Student: The target is the MIS12 homolog from Henosepilachna vigintioctopunctata: MAELNHNRFDQDEHEKYYFGCSSTEVYDSFKYSIIKCITSFMDECRKTLLEENRHVDKELIGSEIEALKEVYLKACFEELEKFKGVLQDIFSIPPNVDSLRKEVEELEKEFLREKMFLEILKQEKEIIVKLQPILLDTKMALSNLKNEEGIEKKEKLQKLLKRHDTFLKNLVCNTKIFNI

The starting design is a 71-residue minibinder: MMPLKGGRKFVRFLAEMVNSDIPEELKEVARNLAKIDLDGVERLIEFIEKHLGGDTSGLEELAEELREIAS

How does it sit?

Tutor: Its second helix lies along a largely hydrophobic, helical surface, reaching from target I90 to L49. Its first helix meets target F30, I34, C37 and E44, and its third rests against target F41. All structures and outcomes here are computed, and no experiment supports them.

Student: What do P3A, L33I and L52F do?

Tutor: Predicted affinity falls. Binder I33 loses leucine's contact with target C76, F52 loses target L49, and loop residue A3 only grazes target T48. Shape may matter as well as hydrophobicity, though the changes aren't separated.

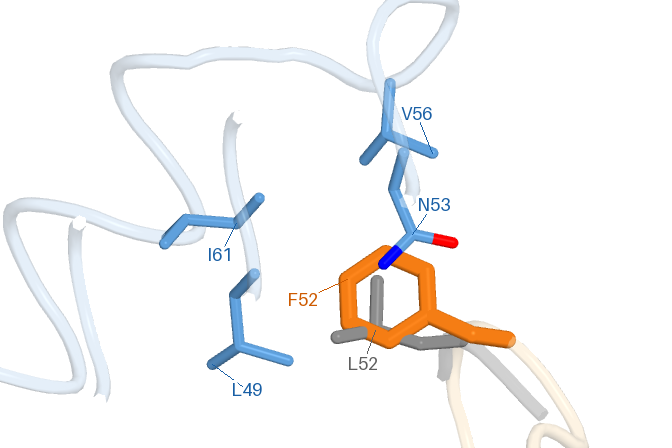
Binder L52F beside target L49, N53, V56 and I61, with the old side chain gray, the new orange and target residues blue. Throughout, dashed lines are the polar contacts of just the one model drawn; the text goes by what most predictions agree on, which may be fewer bonds.

Student: And M1P, D37N and E49R?

Tutor: Predicted affinity holds steady, so the start remains the running best. Binder N37 keeps aspartate's hydrogen bond to target Y72, suggesting the charge is dispensable. Binder positions 1 and 49 stay peripheral.

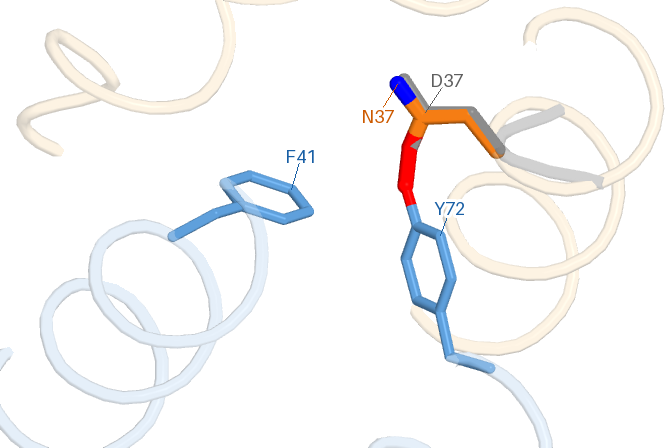
Binder D37N with target F41 and Y72.

Student: How about N32R, F47L and L59H?

Tutor: Predicted affinity falls sharply, with no reliable pose. Previously, binder N32 hydrogen-bonded to target E79, F47 covered target L60, I61 and E64, and L59 met target F41. Shrinking one hydrophobic side chain and making another polar could both hurt.

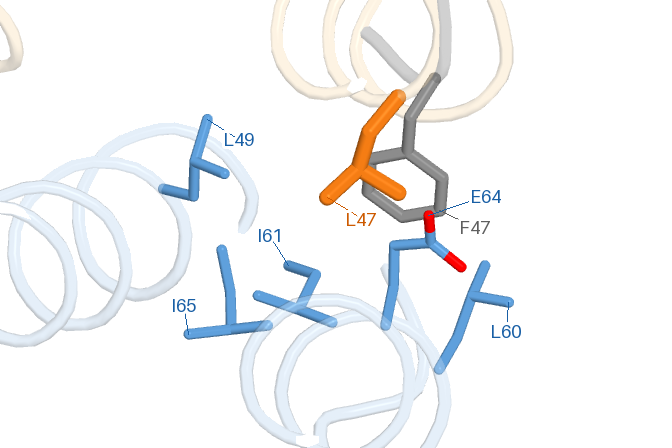
Binder F47L, overlaid on the earlier pose, near target L60, I61 and E64.

Student: What happens with K5S, F13I and L33F?

Tutor: Predicted affinity rises, and this candidate becomes the running best. In the second helix, binder F33 keeps target F30, C76 and E79 and adds L80, plausibly filling the hydrophobic space better. Binder S5 adds a hydrogen bond to target E44 alongside the backbone one, while I13 loosens contact with target F30. No single change can take the credit.

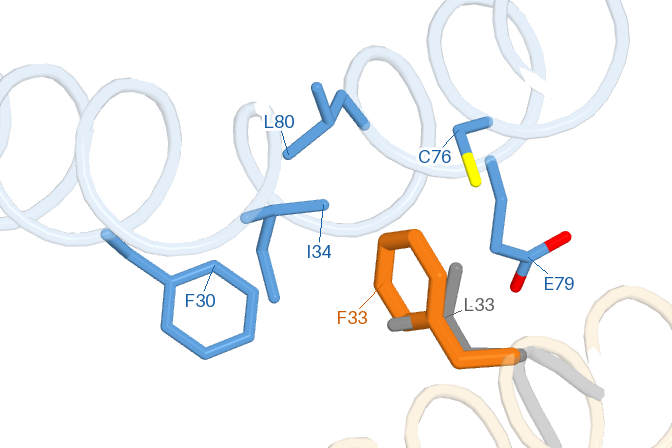
Binder L33F in the new pose, among target F30, C76, E79 and L80.

Student: Building on that, what about R12A, L26R and L44Y?

Tutor: There is a large fall in predicted affinity, and the binder can't be placed confidently. Its R12 had formed a salt bridge with target E126, L26 nestled against target F83, V86 and I90, and L44 met target C45 and L68. Burying charge at 26 or crowding 44 may be responsible.

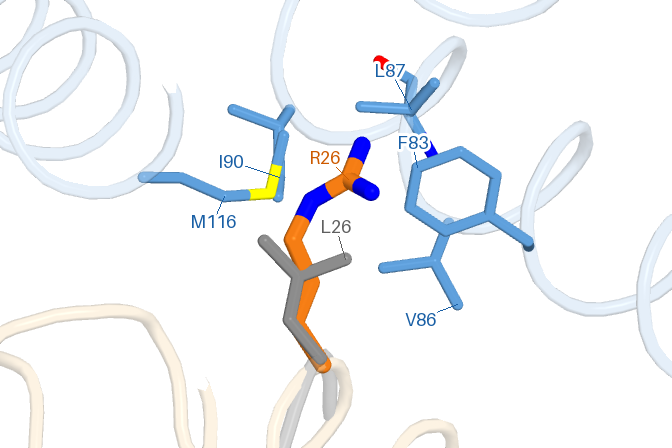
Binder L26R, overlaid on the earlier pose, near target F83, V86 and I90.

Student: And F10W, M17I and L62A?

Tutor: Predicted affinity falls steeply. In the first helix, binder W10 keeps target I34 but loses C37, and I17 loses target F30. In the third, A62 no longer reaches target F41. Binder S5's backbone bond to target E44 also goes, so the losses are widespread.

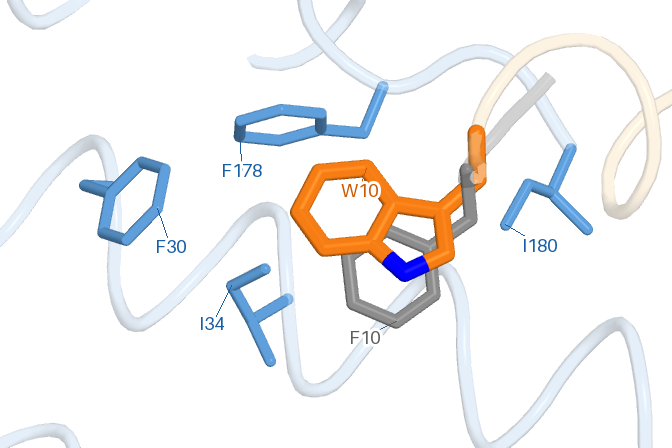
Binder F10W in the new pose, with target F30, I34, F178 and I180.

Student: What comes of P3R, F10Y and N32H?

Tutor: This candidate's predicted affinity falls. Binder Y10 adds target I38 and H32 preserves the hydrogen bond to target E79, but R3 leaves target T48 and V41 loses target F41. These mixed contacts don't identify a cause.

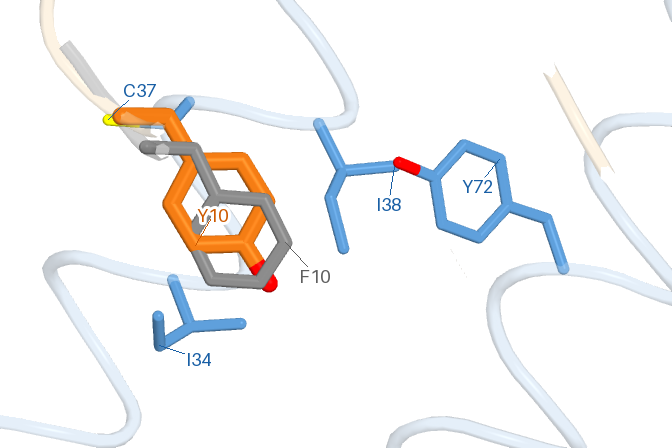
Binder F10Y with target I34, C37, I38 and Y72.

Student: Suppose P3R comes with E16Y and V29H instead?

Tutor: Predicted affinity barely moves, and the changes aren't kept. Binder H29 retains valine's contact with target F83, adds K82 and V86, and hydrogen-bonds to E79. However, binder Y16 gives up a salt bridge to target K122, and R3 only brushes target T48. Gains and losses may cancel.

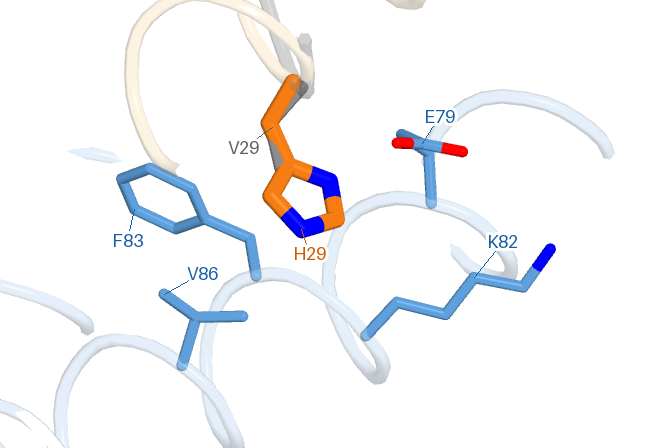
Binder V29H with target E79, K82, F83 and V86.

Student: How do I36E, L52M and L62A fare?

Tutor: Predicted affinity falls a long way, leaving no trustworthy pose. Binder I36 had lain against target Y72, A75, C76 and E79, where glutamate would probably be partly buried beside a like charge. Binder L52's contacts around target L49 and L62's with target F41 are also at stake.

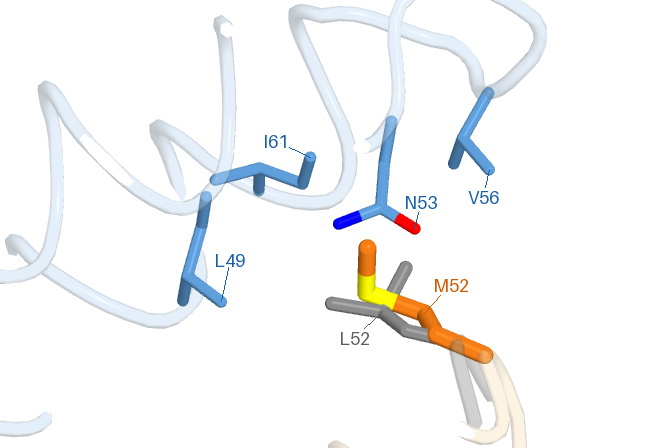
Binder L52M, overlaid on the earlier pose, near target L49, N53, V56 and I61.

Student: What about R12D and D21N?

Tutor: Predicted affinity is essentially unchanged, so the running best stays. Binder D12 loses the salt bridge to target E126, and loop residue N21 loses a glancing contact with target K115. That bridge apparently contributes little.

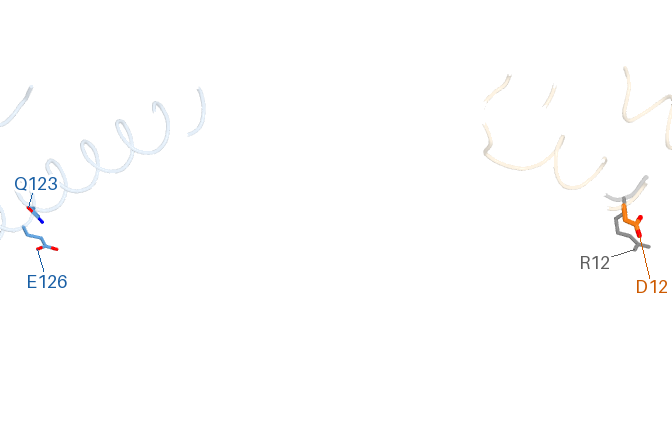
Binder R12D with target Q123 and E126.

Student: And V29E with D37G?

Tutor: Predicted affinity rises, and both second-helix changes carry forward. Binder E29 keeps target F83 and adds E79 and K82, whose positive charge may offset repulsion between the glutamates. Binder G37 gives up the hydrogen bond to target Y72. Elsewhere, binder L26, F33 and L44 gain target L87, F83 and F41, respectively. Perhaps the helix settles more snugly, since the local contacts alone don't explain the rise.

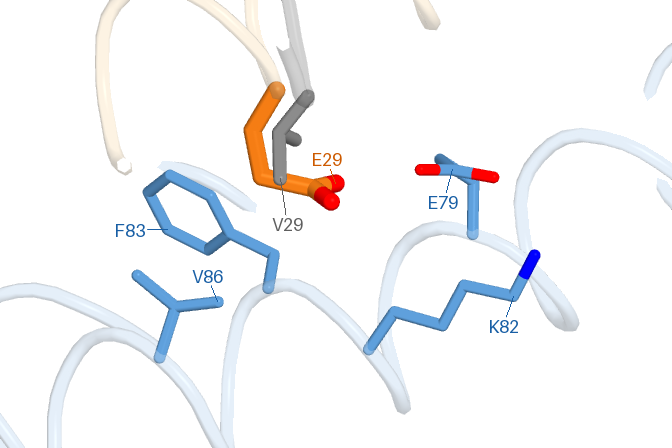
Binder V29E with target E79, K82, F83 and V86.

Student: What do F33R and V41L do?

Tutor: They bring a sharp fall in predicted affinity, with no dependable placement. Binder F33 had sat among target F30, C76, E79, L80 and F83, a mostly nonpolar site that probably suits arginine poorly. Enlarging binder V41 against target F41 may contribute.

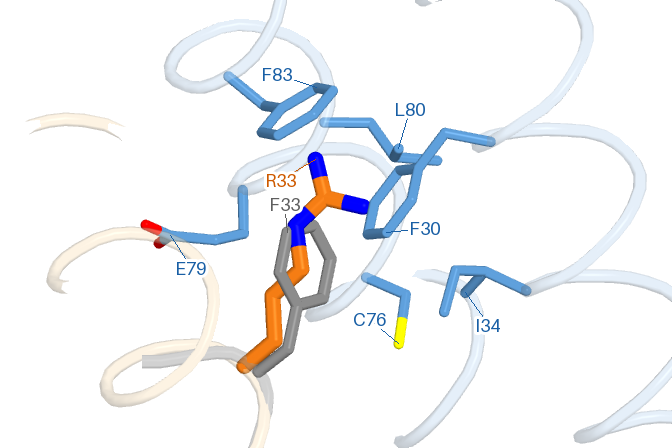
Binder F33R, overlaid on the earlier pose, among target F30, C76, E79, L80 and F83.

Student: What about G7I, I13L and F33M?

Tutor: Predicted affinity falls heavily. Of the ring's former partners, binder M33 keeps only target E79. Binder I7 and L13 press against target F41 and F30, respectively, but the pose shifts and the hydrogen bonds to target E44 vanish. Either losing the ring or adding bulk at glycine could unseat the binder.

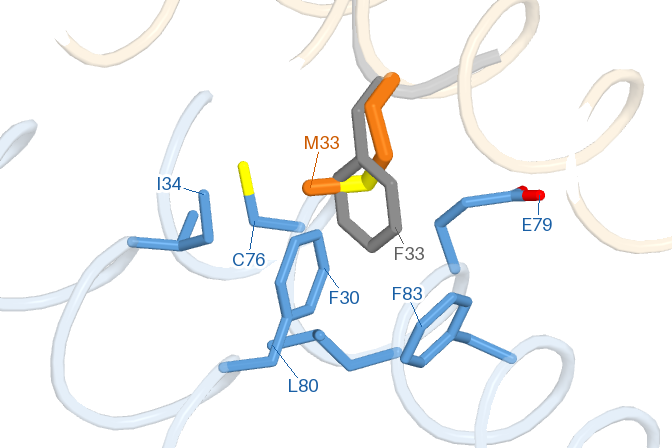
Binder F33M with target F30, C76, E79, L80 and F83.

Student: And L26E, N32H and L52R?

Tutor: The fall in predicted affinity is large, and the pose is uncertain. Binder L26 had touched target F83, V86, L87 and I90, while L52 met target L49, N53, V56 and I61. Charges probably disrupt these hydrophobic anchors at opposite ends of the second helix.

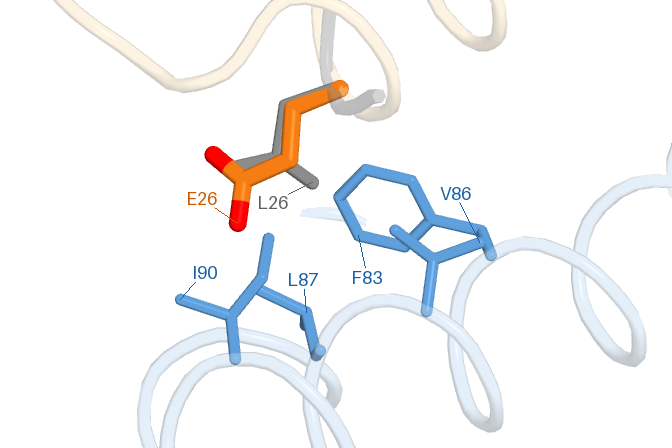
Binder L26E, overlaid on the earlier pose, near target F83, V86, L87 and I90.

Student: How about M1N, V11A and E46R?

Tutor: Predicted affinity stays level, and the running best stands. Before and after, binder position 1 only skims target E52, while positions 11 and 46 make no lasting contact.

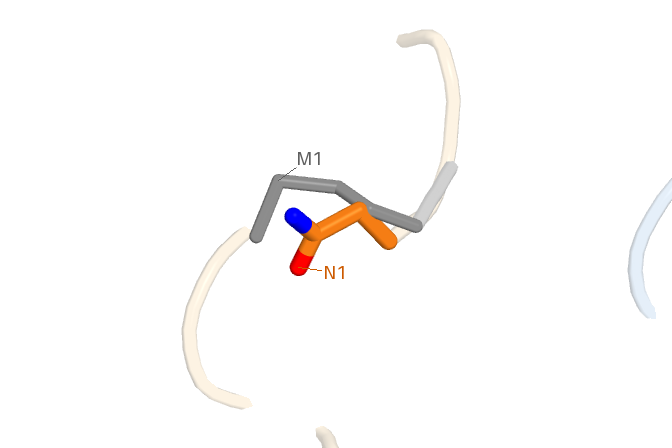
Binder M1N, with no target residue close enough to draw.

Student: Which design comes out best overall?

Tutor: The one carrying K5S, F13I, V29E, L33F and D37G, with predicted affinity far above the start's: MMPLSGGRKFVRILAEMVNSDIPEELKEEARNFAKIGLDGVERLIEFIEKHLGGDTSGLEELAEELREIAS

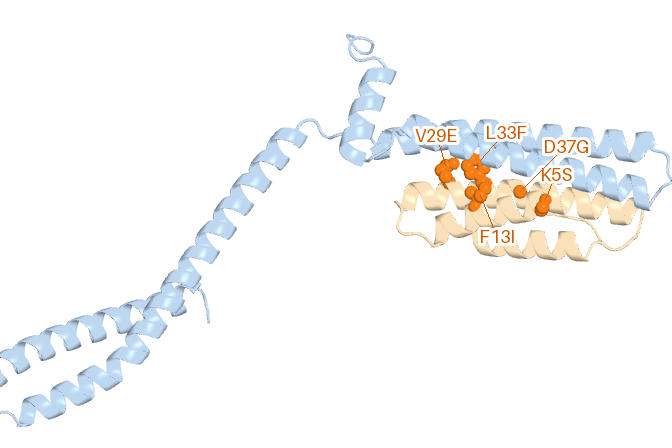
The final complex, with the target pale blue, the binder pale orange and side chains differing from the start as orange spheres.

Student: So what does this target want?

Tutor: The predictions favor a well-fitted hydrophobic stripe along the binder's second helix: leucines at 26, 44 and 52, isoleucine at 36, and phenylalanines at 33 and 47. Binder F10 and M17 cover the patch around target I34 and F30, L59 and L62 cover target F41, and small S5 and G6 hydrogen-bond to target E44.

Because changes come in groups, individual preferences remain inferences. Binder position 29 appears to accept polar side chains, 37 accepts glycine, and 1, 11, 12, 21, 46 and 49 seem tolerant. The predictions disfavor candidates that put charge at 26, 33, 36 or 52, enlarge G7 or F10, remove the ring at 33, or shorten L62.